User: How does this starting minibinder sit on its target, a class D beta-lactamase from a Xanthomonadales bacterium?

Target: MFRASLNDSLRISAIEQVEFLRRLADGKLPFSEGAQETVRRITIVEAAPGWILHAKTGWATHGAADGKADLGWVVGWLERDGRRWFYALNIDMPDPADAAKRLPLARRLLADIGAFGQRP

Binder: MSRFRFDKKAGKAYTSEGEELSLRIERDSDGNEVFIIEGPVSYRDDDPEEVYVRLVLYPLEEN

Co-folded model of the target and the binder:
Amino acid sequence: MFRASLNDSLRISAIEQVEFLRRLADGKLPFSEGAQETVRRITIVEAAPGWILHAKTGWATHGAADGKADLGWVVGWLERDGRRWFYALNIDMPDPADAAKRLPLARRLLADIGAFGQRP
Amino acid sequence: MSRFRFDKKAGKAYTSEGEELSLRIERDSDGNEVFIIEGPVSYRDDDPEEVYVRLVLYPLEEN
Repeated sequence: MFRASLNDSLRISAIEQVEFLRRLADGKLPFSEGAQETVRRITIVEAAPGWILHAKTGWATHGAADGKADLGWVVGWLERDGRRWFYALNIDMPDPADAAKRLPLARRLLADIGAFGQRP
Repeated sequence: MSRFRFDKKAGKAYTSEGEELSLRIERDSDGNEVFIIEGPVSYRDDDPEEVYVRLVLYPLEEN
């Protein structure tokens, strides 16, 4: 097990969320296949010929006394060419308006990496 | 125009806009390699405010 800085709990949580999503995508969670298919379907936020983007946004608050910014989350996977790319993004949200940045940033970074296949 | 780049030796990743991010490579509970990429990025060209991101990403390989 890897242990390091104060950011370890955030990193571990993100990895655990991706592990959960891998099981969901593979139909390996302890639920019926119909239930798992429904959840996979409702996470679709964008689709095009050749790929499907899954995303679920989230919002985590720190304790009020900590004075730390909230965290915005988006987790999901991109399905393309019989392959899946799993991701979890979090951002610092010092302002509630930053929540609108979660999905666009995740999409931009995935596109930048070439996950959608068209680059440039 | 730059592409997003990973420099595993230096522990860095670079966005197409030239933003330098830290890169760590770790393994999940099943032993799969996972990239952990974090640092400040610009949200939009016309917005000088940077957003600190932490991205967990599986490599672009067949699963």

Expert: All structures and binding outcomes here are computed, not measured. The binder strand from V51 to Y58 pairs with a target strand, hydrogen bonding to the backbone of F86, A88 and N90. Binder V51, V53, L55 and L57 cover a hydrophobic patch formed by target L89, I91, L105, L109 and I113. Nearby, binder F4 and S16 meet target D112.

User: How do F to D at position 4 and E to V at position 19 change the binder's affinity?

Expert: They probably leave it unchanged. Position 4 lets go of target D112 and I113, and position 19 loses its salt bridge to target R108. Binder R5, F6 and T15 pick up packing there on I113 or D112, perhaps compensating. The starting design remains the incumbent, the best so far.

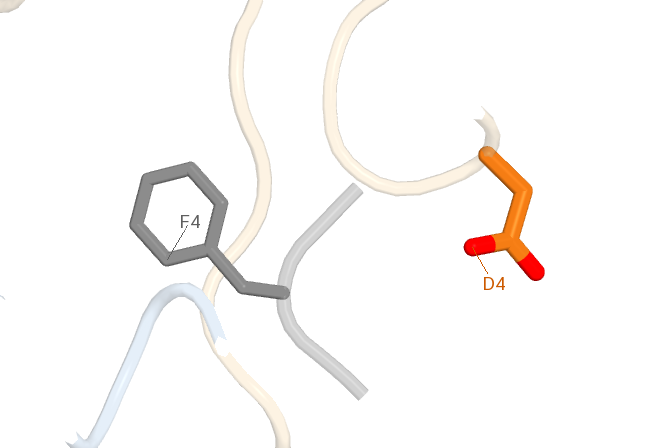
F to D at position 4, old side chain gray and new orange, with no target residue (blue elsewhere) near enough to draw. Here and below, any dashes link polar atoms that lie close in one sampled model; the text counts only contacts that most of the models share.

User: Will the target be bound less tightly after M to Q at position 1, S to R at position 16 and V to D at position 53?

Expert: Yes, far less tightly, the prediction says, and no reliable pose emerges. Burying a charge where V53 met target L89 and I91 could be responsible, as could disturbing S16's hydrogen bonds to target D112.

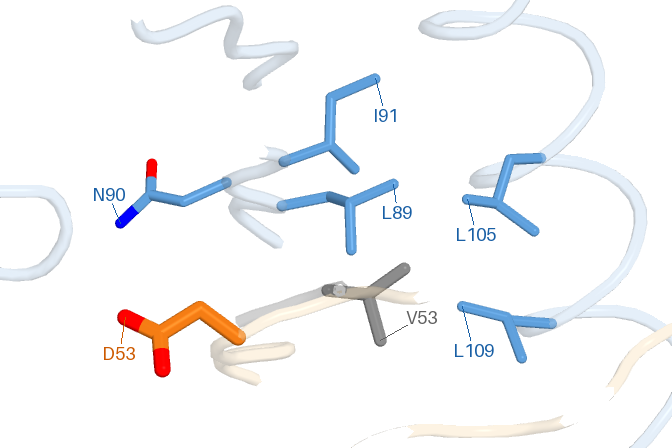
V to D at position 53, with target L89, I91 and L105.

User: Does the variant with F to R at position 4, L to S at position 55 and V to Y at position 56 bind more tightly than the incumbent?

Expert: No; predicted binding is far weaker, with no trustworthy placement. Serine may forfeit L55's packing against target L89 and L109, and tyrosine may crowd target A14, but neither effect is isolated.

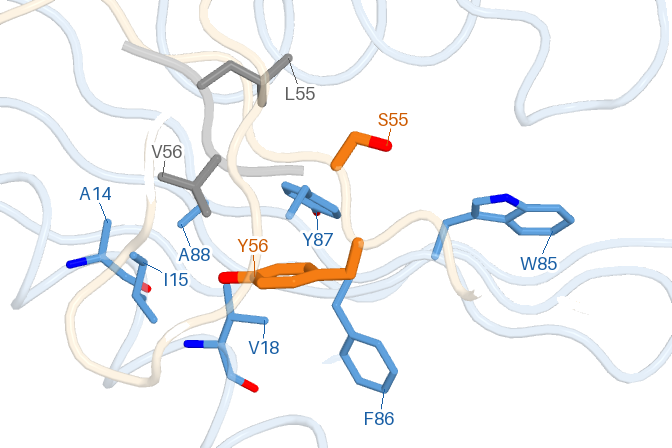
V to Y at position 56 and L to S at position 55, with target A14 and A88.

User: Thinking about R to Y at position 3 and F to L at position 4. Worth it?

Expert: Not for binding; no change is expected. Y3 trades R3's like-charge neighbor, target R119, for packing against target I113 and G114. L4 keeps phenylalanine's contacts and adds a backbone hydrogen bond to target D112, without evident benefit.

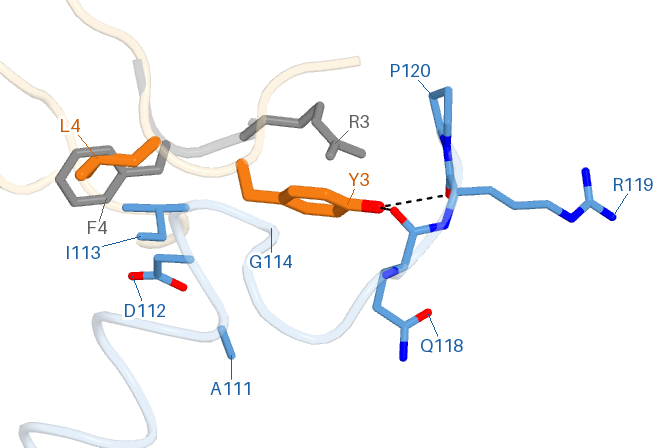
R to Y at position 3 and F to L at position 4, with target D112, I113 and G114.

User: Is binding lost with L to K at position 55?

Expert: Yes, predicted binding declines. Lysine leaves target L89 and L109 for I113, and binder V53 loses touch with target I91. This hydrophobic patch seems to accommodate a charge poorly.

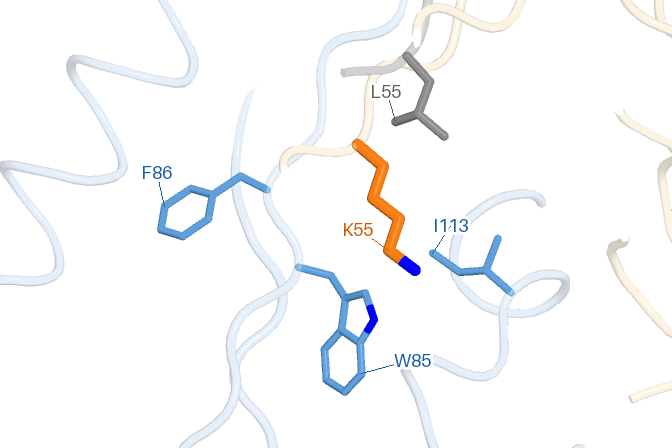
L to K at position 55, with target W85, F86 and I113.

User: How does S to N at position 42 change affinity?

Expert: The prediction leaves it unchanged. Both residues make a backbone hydrogen bond to target R108, so the side chain may matter little.

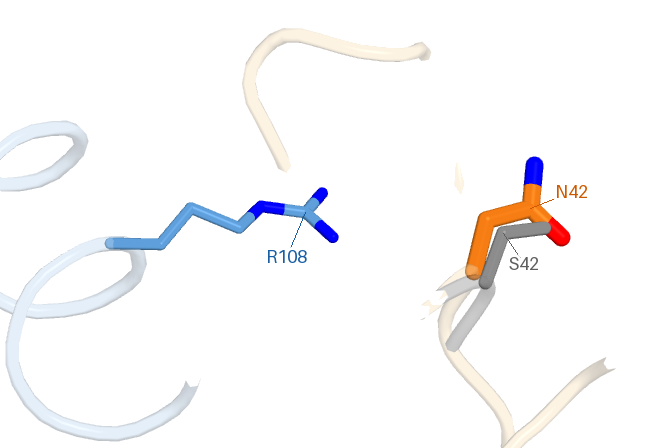
S to N at position 42, with target R108.

User: Will the target be bound less tightly after V to A at position 56?

Expert: No, more tightly, as modelled, so this becomes the incumbent. Alanine keeps the packing against target A14 and the backbone bond to A88. Binder E26 gains contact with target I15, and binder S29 bonds to target R23, though binder D30 nears the like-charged target E19. A smaller side chain may let the binder settle closer.

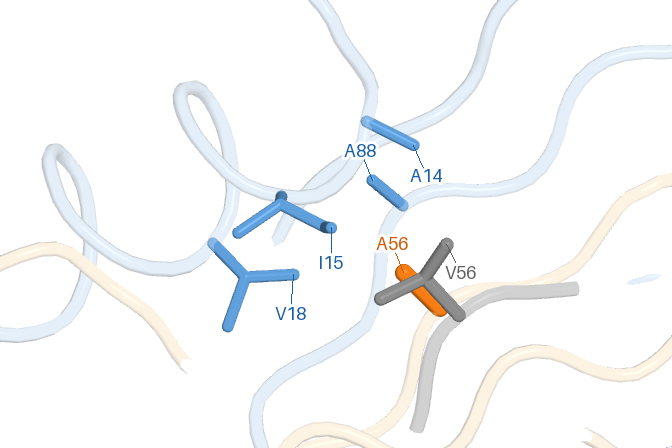
V to A at position 56, with target A14, I15, V18 and A88.

User: Does L to Y at position 55 give tighter binding than the incumbent?

Expert: No, predicted binding is essentially unchanged. Tyrosine still rests against target L89 and L109, its ring apparently replacing leucine's hydrophobic surface. Leucine stays.

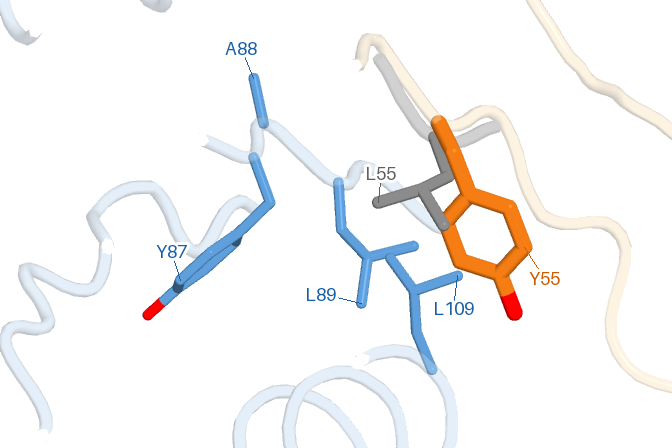
L to Y at position 55, with target L89 and L109.

User: Thinking about F to L at position 4, Y to F at position 43 and L to Y at position 55. Worth it?

Expert: Not for binding; no change is expected. All three keep their contacts. F43 adds target P104 to K101 and L105, suggesting that the hydroxyl is dispensable.

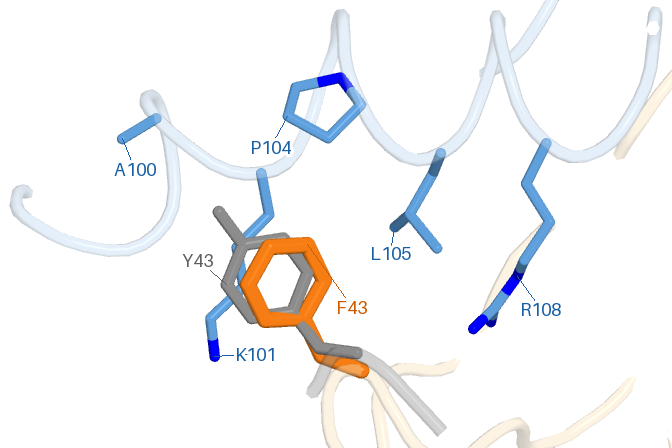
Y to F at position 43, with target K101, P104 and L105.

User: Is binding lost with L to P at position 55?

Expert: Yes, predicted binding falls sharply, leaving no dependable pose. Proline lacks a backbone NH and fits strands poorly, so it probably distorts the pairing strand besides removing leucine's packing against target L89 and L109.

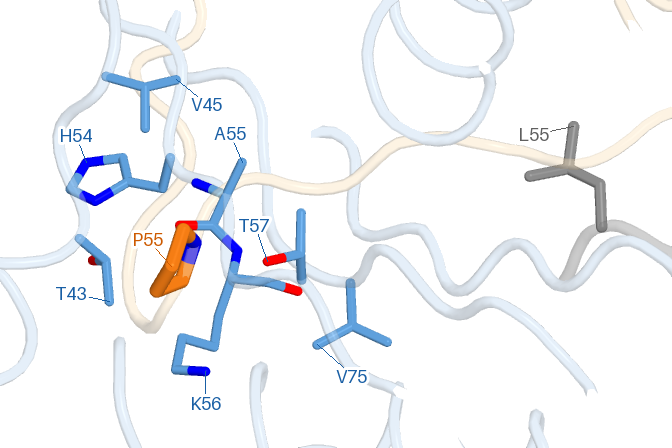
L to P at position 55, overlaid on the earlier pose, with target H54, A55 and K56.

User: How do D to E at position 45 and V to I at position 53 change affinity?

Expert: They are expected to leave it unchanged, and neither is kept. Position 45 has no lasting target contact either way, while I53 holds target L89 but loses I91.

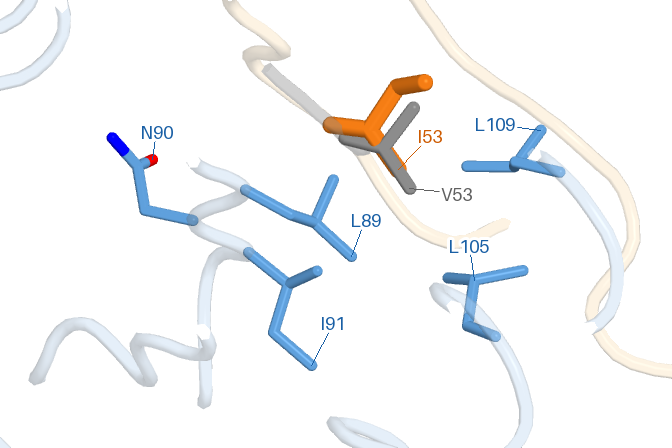
V to I at position 53, with target L89 and I91.

User: Will the target be bound less tightly after E to R at position 26, Y to L at position 43 and E to D at position 49?

Expert: No, about equally tightly in the prediction. Position 26 touches target I15 with either charge. L43 keeps target L105 and swaps K101 for P104, and position 49 loses only a glancing contact with target K101.

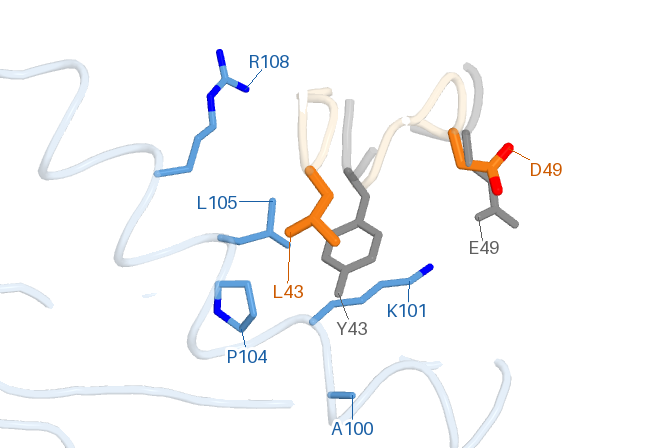
Y to L at position 43 and E to D at position 49, with target K101, P104 and L105.

User: Does the variant with V to I at position 53 and L to P at position 60 bind more tightly than the incumbent?

Expert: Yes, it is predicted to, and both mutations carry forward. I53 contacts target L89 and L109 rather than L89 and I91, while P60 gives up leucine's contacts with target R83, R84 and W85. These contacts don't clearly explain the gain, and I53 brought none alongside E45.

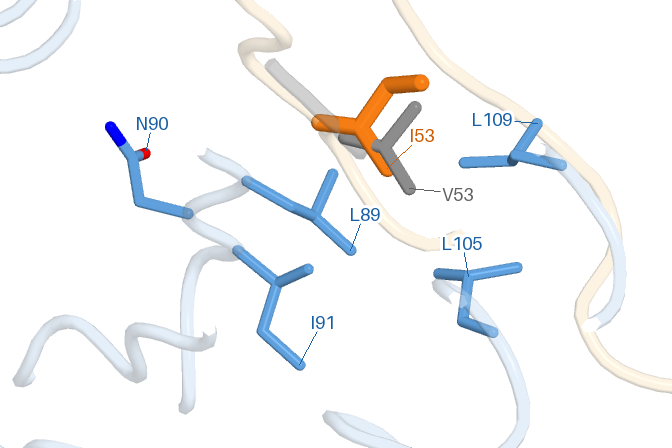
V to I at position 53, with target L89, I91 and L109.

User: Thinking about Y to R at position 52. Worth it?

Expert: Not for binding; no change is expected. Arginine adds some packing against target D92, but the backbone hydrogen bond there forms with either residue.

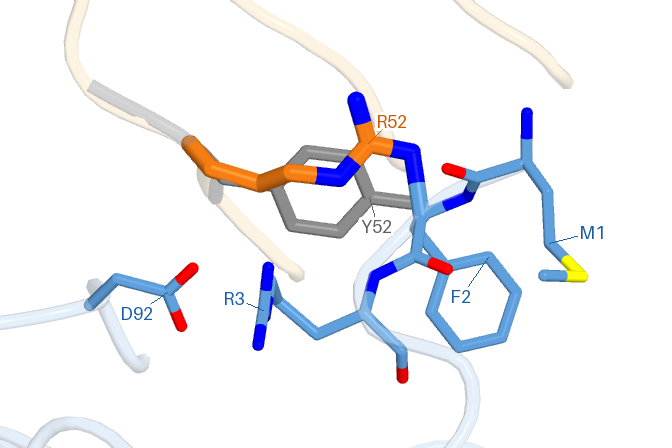
Y to R at position 52, with target F2, R3 and D92.

User: Is binding lost with F to M at position 4, Y to R at position 52 and Y to M at position 58?

Expert: No, a gain is predicted, and all three join the incumbent. M4 and R52 preserve the old contacts. M58 still lies against target V18, R22 and F86, exchanging a hydrogen bond to R22 for a backbone bond to F86. Flexible methionine may ease strand pairing. R52 alone was neutral, but this trial cannot apportion the credit.

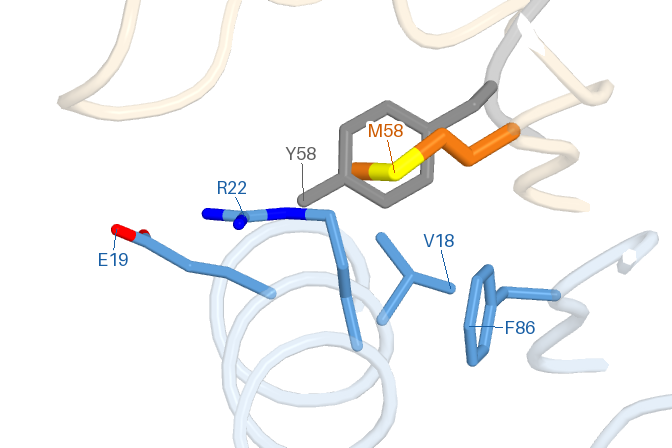
Y to M at position 58, with target V18, R22 and F86.

User: How do D to E at position 30 and D to N at position 46 change affinity?

Expert: Predicted affinity stays about level, so neither is kept. E30 retains a salt bridge to target R23, loses the one to R22 and remains near target E19. Position 46 has no persistent contact before or after.

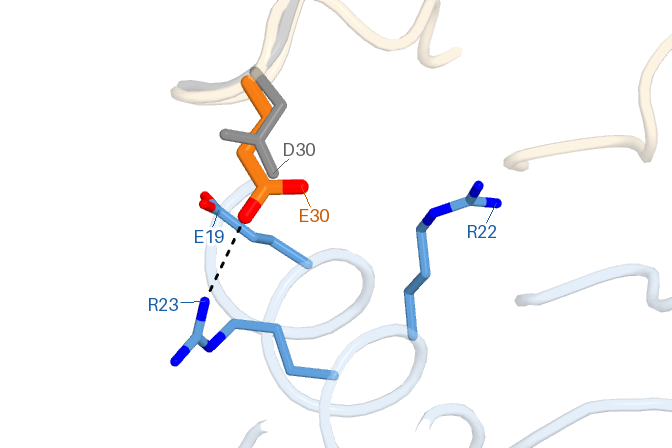
D to E at position 30, with target E19, R22 and R23.

User: Which design is best overall, and what does this target want?

Expert: The best carries M4, R52, I53, A56, M58 and P60, and is predicted to bind far better than the start, with a confidently modelled interface.

Sequence: MSRMRFDKKAGKAYTSEGEELSLRIERDSDGNEVFIIEGPVSYRDDDPEEVRIRLALMPPEEN

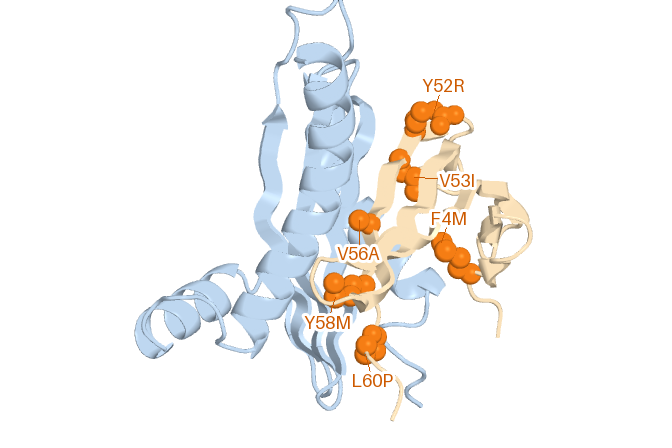
The final complex, target pale blue and binder pale orange, with side chains that differ from the start as orange spheres.

The predictions favor an intact binder strand whose positions 52, 54, 56 and 58 pair with the backbone of target D92, N90, A88 and F86. They favor hydrophobic side chains over the patch around target L89, with valine or isoleucine at 53 and leucine or tyrosine at 55, flanked by binder V51 and L57. Small alanine is preferred at 56, facing target A14, and methionine fits at 58. Binder positions 4, 26, 42, 43 and 52 tolerate substitution. The things to avoid are lysine or proline at 55 and, less certainly because they came with other mutations, aspartate at 53, serine at 55 and tyrosine at 56.